# Substitutions in a nanobody directed at a halobacterial universal stress protein

A loop arginine, surrounded by the nanobody's CDR2 and CDR3, was the most distinctive residue of the site on the target, a universal stress protein from Halobacteria. All structures here were computed, and every judgement of binding came from a prediction about the interface, not a measurement.

Target sequence: MYPVLVAVDRSETRARHQAEFVAGLPNATSEVEATVLYVFPHQDYSGAPQHAFEEIEAAVAAADTLEAAGVPVNRVAEGGEVASTILEHAAEVDAEMIVLGGRKRSGVAKVLMGSTAMDVLVSAERPVTVTG

Starting nanobody (VHH): EVQLVESGGGLVQPGGSLRLSCAASGFTMSDYAMAWFRQAPGKEREFVAESRSVDVTFYGASVVGRFTMSRDDSKNTVYLQMNSLRAEDTAVYYCAAIDFESPDFEFEYWGQGTLVTVSS

Residues were numbered sequentially along each chain, without an antibody scheme, making that arginine target R10. Each design was built on and compared with the parent sequence, the best obtained up to that point.

(1) F58I+P103F altered binder F58 in CDR2, which lay against target F40, Q50, H51 and E55, and binder P103 in CDR3, which met target R103 and G114. The model expected binding to fall steeply. It found no reliable placement for the nanobody, so neither substitution could be singled out.

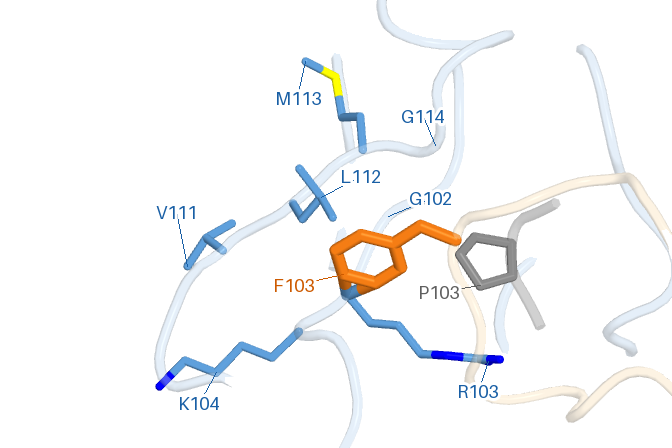
P103F near target R103, M113 and G114, with the old side chain in gray, the new one in orange and target residues in blue. Here and below, any dashes link polar atoms that lie close in one sampled model; the text counts only contacts that most of the models share.

(2) V56T+F105P changed binder V56, which grazed target E55, and binder F105, which covered target D9, P41, V82 and T116 and made a backbone hydrogen bond to R10. The predicted hold on the target was much looser. No dependable complex emerged to show why.

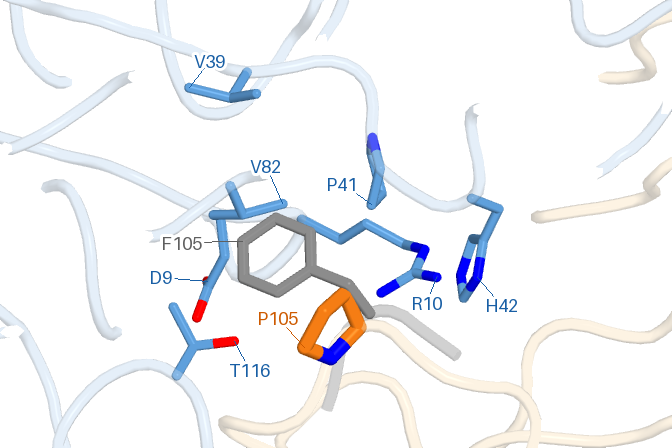
F105P beside target D9, R10, P41, V82 and T116.

(3) S102E+F105P paired the same proline with a substitution at binder S102, whose backbone hydrogen-bonded to target R14. The design was predicted to come out ahead and became the parent sequence. Binder E102 formed a salt bridge with target R103, while binder P105 retained contact with target R10, P41 and V82. The charge pair plausibly helped, and the proline was evidently tolerable in this setting.

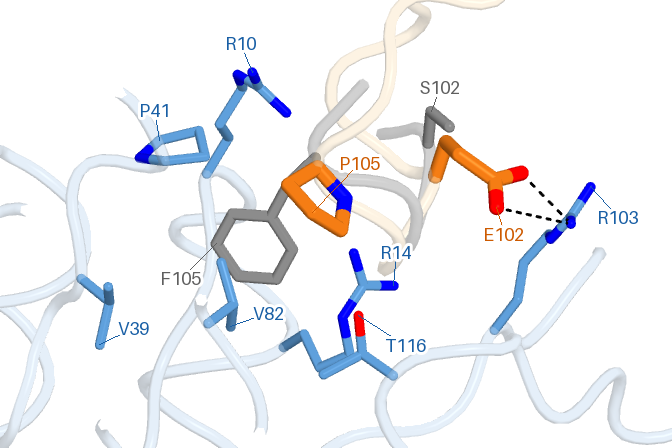
S102E+F105P with target R10, R14, P41, V82 and R103.

(4) I98V+P105F shortened binder I98, which rested on target R10, and restored phenylalanine where proline met target R10, P41 and V82. Binding was expected to fall. Binder F105 additionally reached target V8, D9 and T116, but V98 only brushed target R10, and binder E101 lost its hydrogen bond to target S11. Broader contact at one position thus did not ensure a better design.

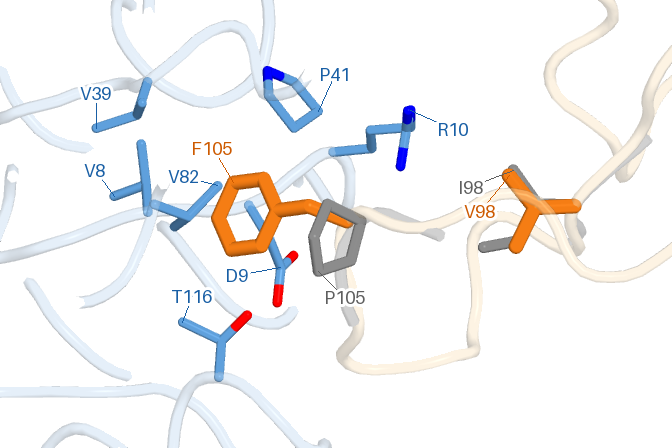
I98V+P105F with target V8, D9, R10, P41 and V82.

(5) A33R+E101Y replaced binder A33 in CDR1, at the fringe of target R10, and binder E101, which hydrogen-bonded to target S11 and, through its backbone, R14. The computed effect was a far looser hold, with no credible bound arrangement. Adding a positive charge and removing a negative one near target arginines may have been unfavorable.

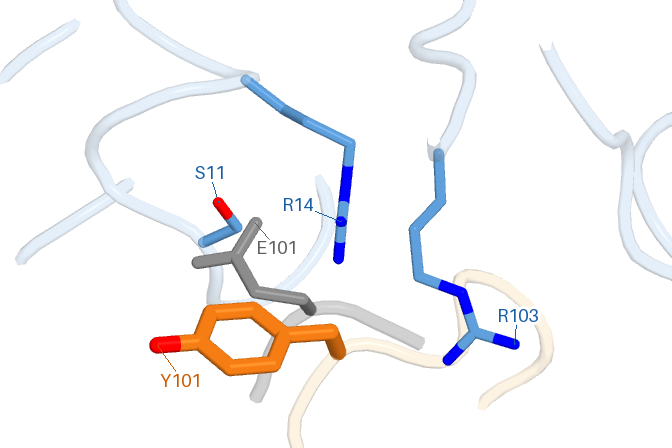
E101Y near target S11, R14 and R103.

(6) F58L+P105V exchanged binder F58, then against target F40, H51 and E55, and binder P105, beside target P41 and V82. The prediction put it far behind the parent sequence. The nanobody could not be placed reliably, suggesting that hydrophobicity alone was insufficient at one or both positions.

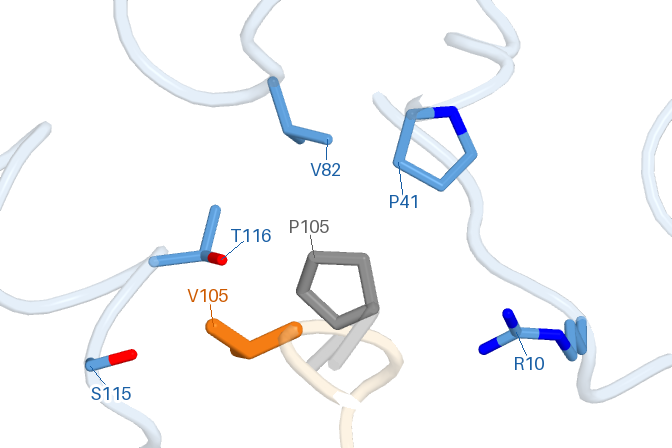
P105V, laid onto the earlier design's pose, with target R10, P41, V82 and T116.

(7) R52K+D104M changed binder R52, which hydrogen-bonded to target Y38 and pressed against the like-charged R10, and binder D104, which touched target G114 and bonded to the backbone of S115 and T116. The model expected a large drop in binding. In a different pose, binder K52 stayed near target R10 without the Y38 bond, and binder M104 lay among target V82, I86, L100, T116 and A117. Losing the aspartate's hydrogen bonds may have helped dislodge CDR3.

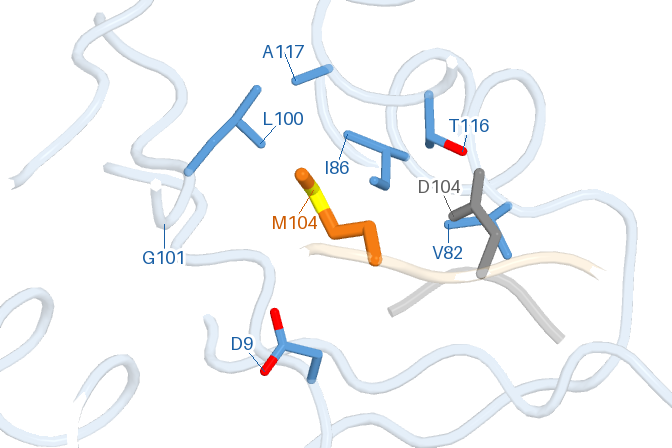
D104M, with the old binder laid onto the new pose, among target V82, I86, L100 and T116.

(8) R52W+I98V revisited binder R52, next to target R10 and Y38, and binder I98, also against R10. The modelled hold tightened, and this design became the parent sequence. Binder W52 lay against target R10, Y38 and I56, while binder V98 scarcely reached R10. Tryptophan probably relieved the repulsion that lysine had preserved and offered the arginine an aromatic face, although its effect was not isolated.

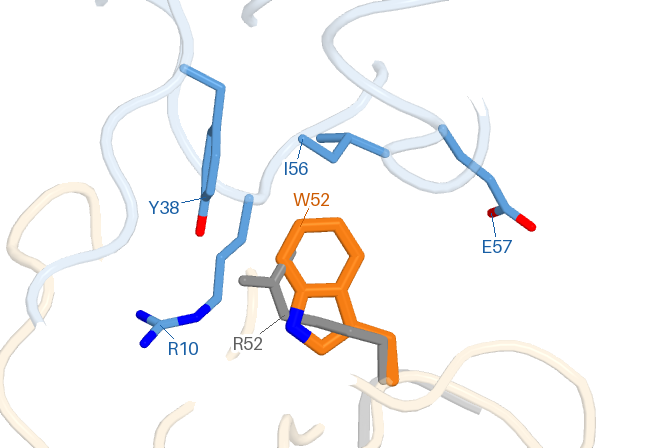
R52W with target R10, Y38, I56 and E57.

(9) A33L+E50M enlarged binder A33, marginally in contact with target R10, and replaced binder E50, which formed a salt bridge with that arginine. The design was expected to trail the parent sequence by a wide margin. No trustworthy complex was obtained, leaving lost charge pairing and crowding as possible causes.

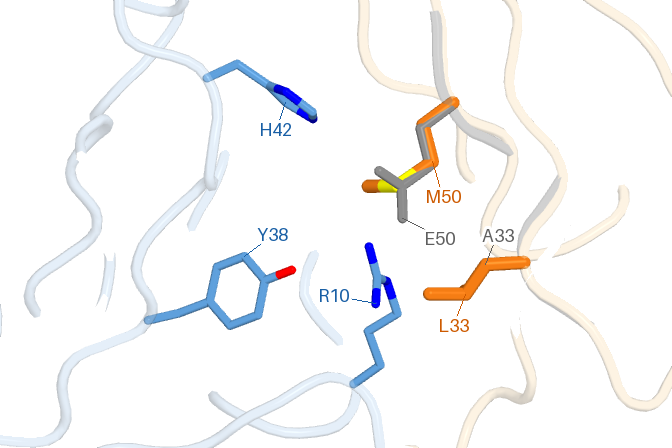
A33L+E50M, laid onto the earlier design's pose, with target R10, Y38 and H42.

(10) V56I+F58S altered binder V56, now against target E57, and binder F58, which covered target F40, E55 and I56. Predicted binding fell sharply, and no clear pose was found. Serine presumably could not replace the ring's packing, consistent with the earlier designs lacking F58.

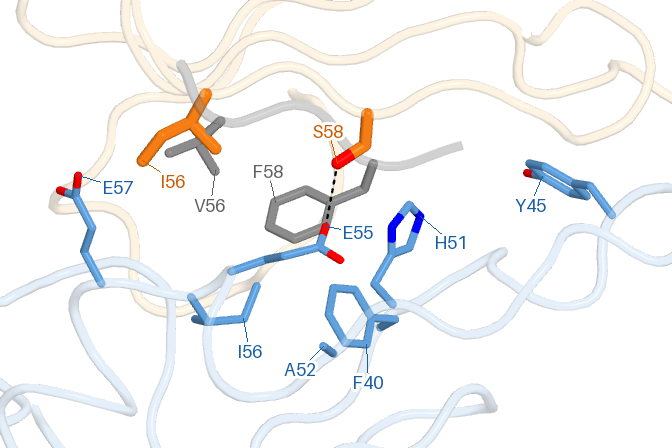
V56I+F58S near target F40, E55, I56 and E57.

(11) Y59R+P105V replaced binder Y59, which had no stable target contact, and binder P105, which adjoined target R10, P41 and V82. The computed hold was much weaker, and the nanobody's position was uncertain. Valine at 105 had again accompanied a large loss, though never on its own.

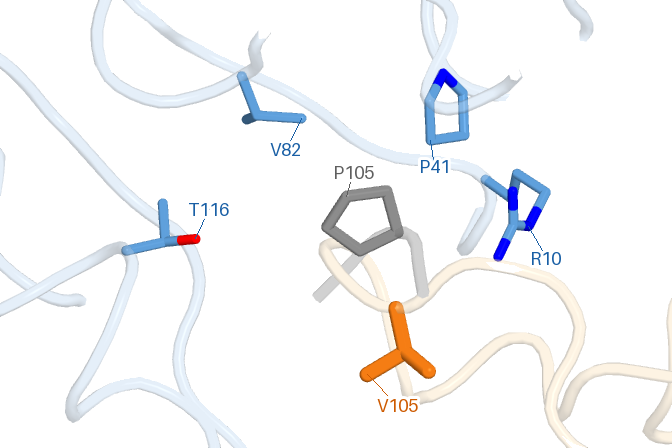
P105V beside target R10, P41, V82 and T116.

(12) Y59V+P105G changed the same unengaged tyrosine and the same proline next to target P41 and V82. It was predicted to finish far behind the parent sequence. Binder V59 gained a backbone hydrogen bond to target H51, but G105 kept only the one to target R10, and binder F58 lost target E55 and I56. Reduced packing and a more flexible CDR3 were plausible causes.

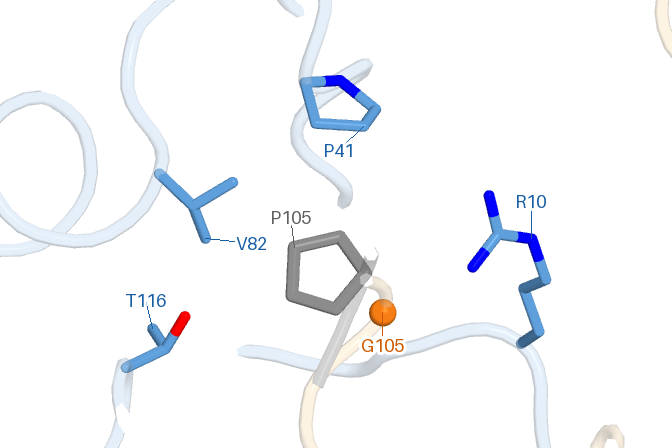
P105G beside target R10, P41, V82 and T116.

(13) P105Y+F107Y put tyrosines in place of binder P105, on target P41 and V82, and binder F107, which skimmed target R10. The model expected binding to decline greatly. Binder Y105 hydrogen-bonded to the backbone of target V8 and contacted D9, P41, V82 and T116, while binder Y107 met target H42. Binder D104 lost its bond to the backbone of target T116, but the contacts did not explain so large a decline.

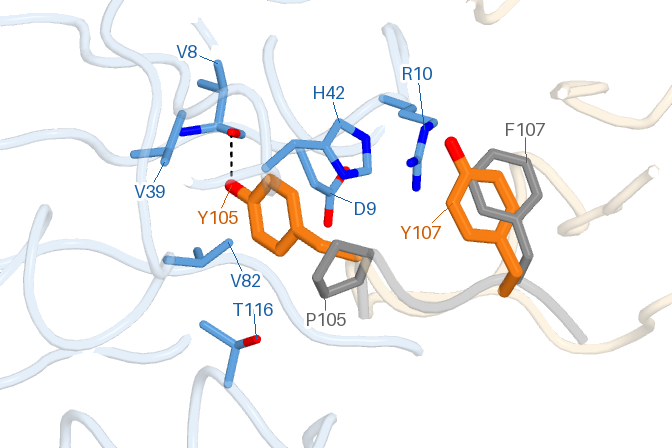
P105Y+F107Y with target V8, D9, H42, V82 and T116.

(14) V56R+E108D changed binder V56, which leaned on target E57, and binder E108, which had no lasting target contact. The predicted hold was tighter, and both substitutions entered the parent sequence. Binder R56 lay along target E55 and hydrogen-bonded to its backbone. The backbones of binder D99 and F100 gained bonds to target R10, although binder E50 lost its salt bridge. Arginine plausibly suited the acidic patch at target E55 and E57, but an indirect contribution from E108D remained possible.

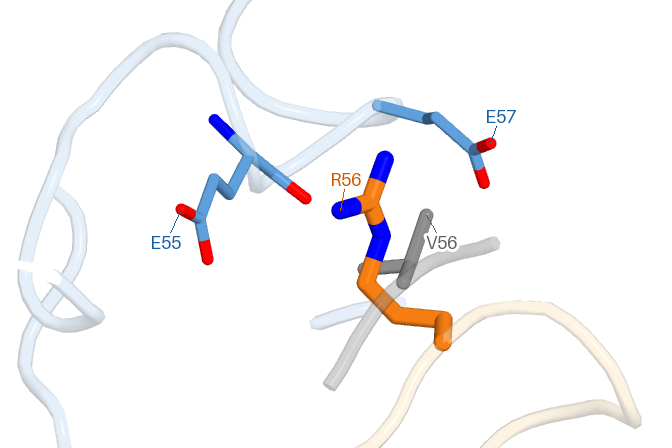
V56R with target E55 and E57.

(15) P105R+F107R replaced binder P105, now touching target P41 with a backbone bond to H42, and binder F107, also against H42. The design was expected to fall far short of the parent sequence. The pose shifted, leaving the new arginines only glancing contact with target T116 and S115 and separating binder W52 from target Y38. Positive charges near target R10 were probably poorly accommodated.

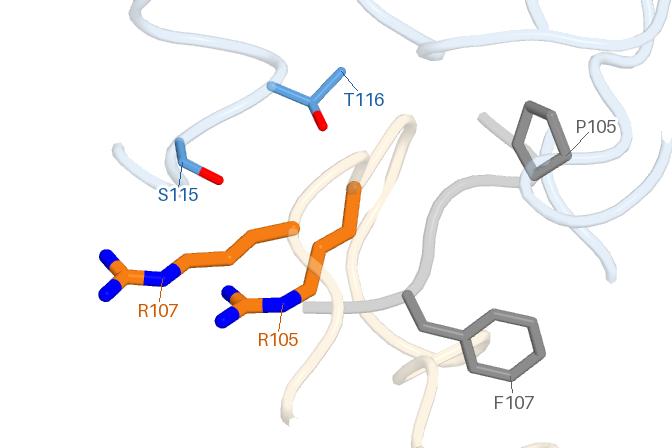
P105R+F107R, with the old binder laid onto the new pose, near target S115 and T116.

(16) E50L+V98L altered binder E50 and V98, which lightly touched target H42 and R10, respectively. Modelled binding dropped steeply, and no reliable complex resulted. The slight original contacts did not account for this.

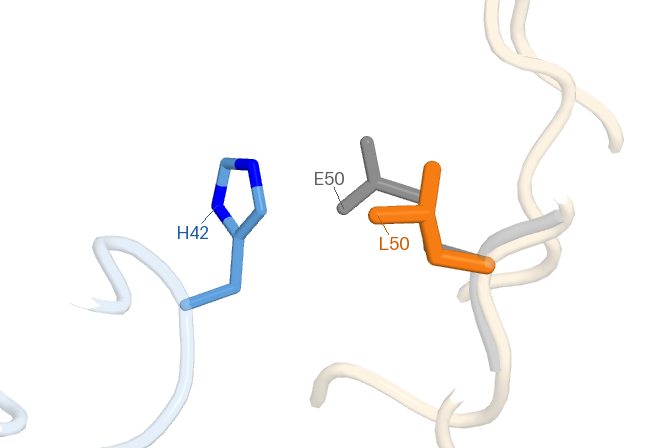
E50L, laid onto the earlier design's pose, beside target H42.

Design 14 was the best overall. It carried R52W+V56R+I98V+S102E+F105P+E108D and was predicted to bind far better than the starting nanobody, with a confidently modelled interface.

Final sequence: EVQLVESGGGLVQPGGSLRLSCAASGFTMSDYAMAWFRQAPGKEREFVAESWSVDRTFYGASVVGRFTMSRDDSKNTVYLQMNSLRAEDTAVYYCAAVDFEEPDPEFDYWGQGTLVTVSS

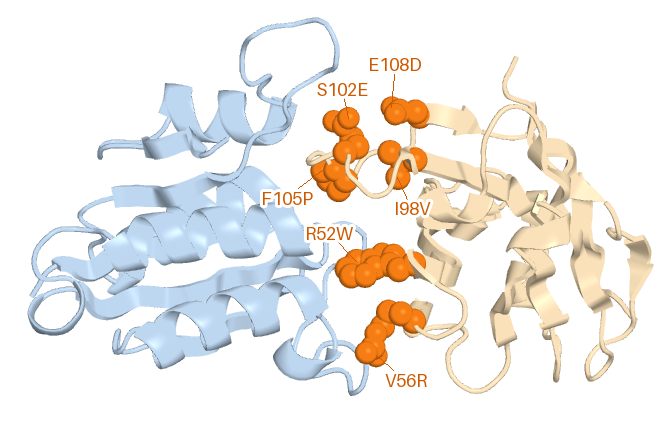
The whole final complex, with the target in pale blue, the binder in pale orange and side chains differing from the start as orange spheres.

Overall, the predictions favored a binder that enclosed target R10 with aromatic side chains, W52 and F100, and with hydrogen bonds from the CDR3 backbone. They also favored an acidic CDR3: binder D99 and E102 paired with target R103, binder E101 bonded to target S11, and binder D104 to target S115 and T116. In CDR2, the preferred residues were phenylalanine at 58, against target F40 and I56, and arginine at 56, beside target E55. A compact proline at binder position 105 met target P41, while binder F37, F47 and F107 supplied aromatic packing around target H42.

The predictions disfavored replacing binder F58, removing the acids at 50, 101 or 104, adding positive charge near target R10, and exchanging binder P105 once it was in place. Because substitutions always came in pairs, these preferences for individual positions remained inferences.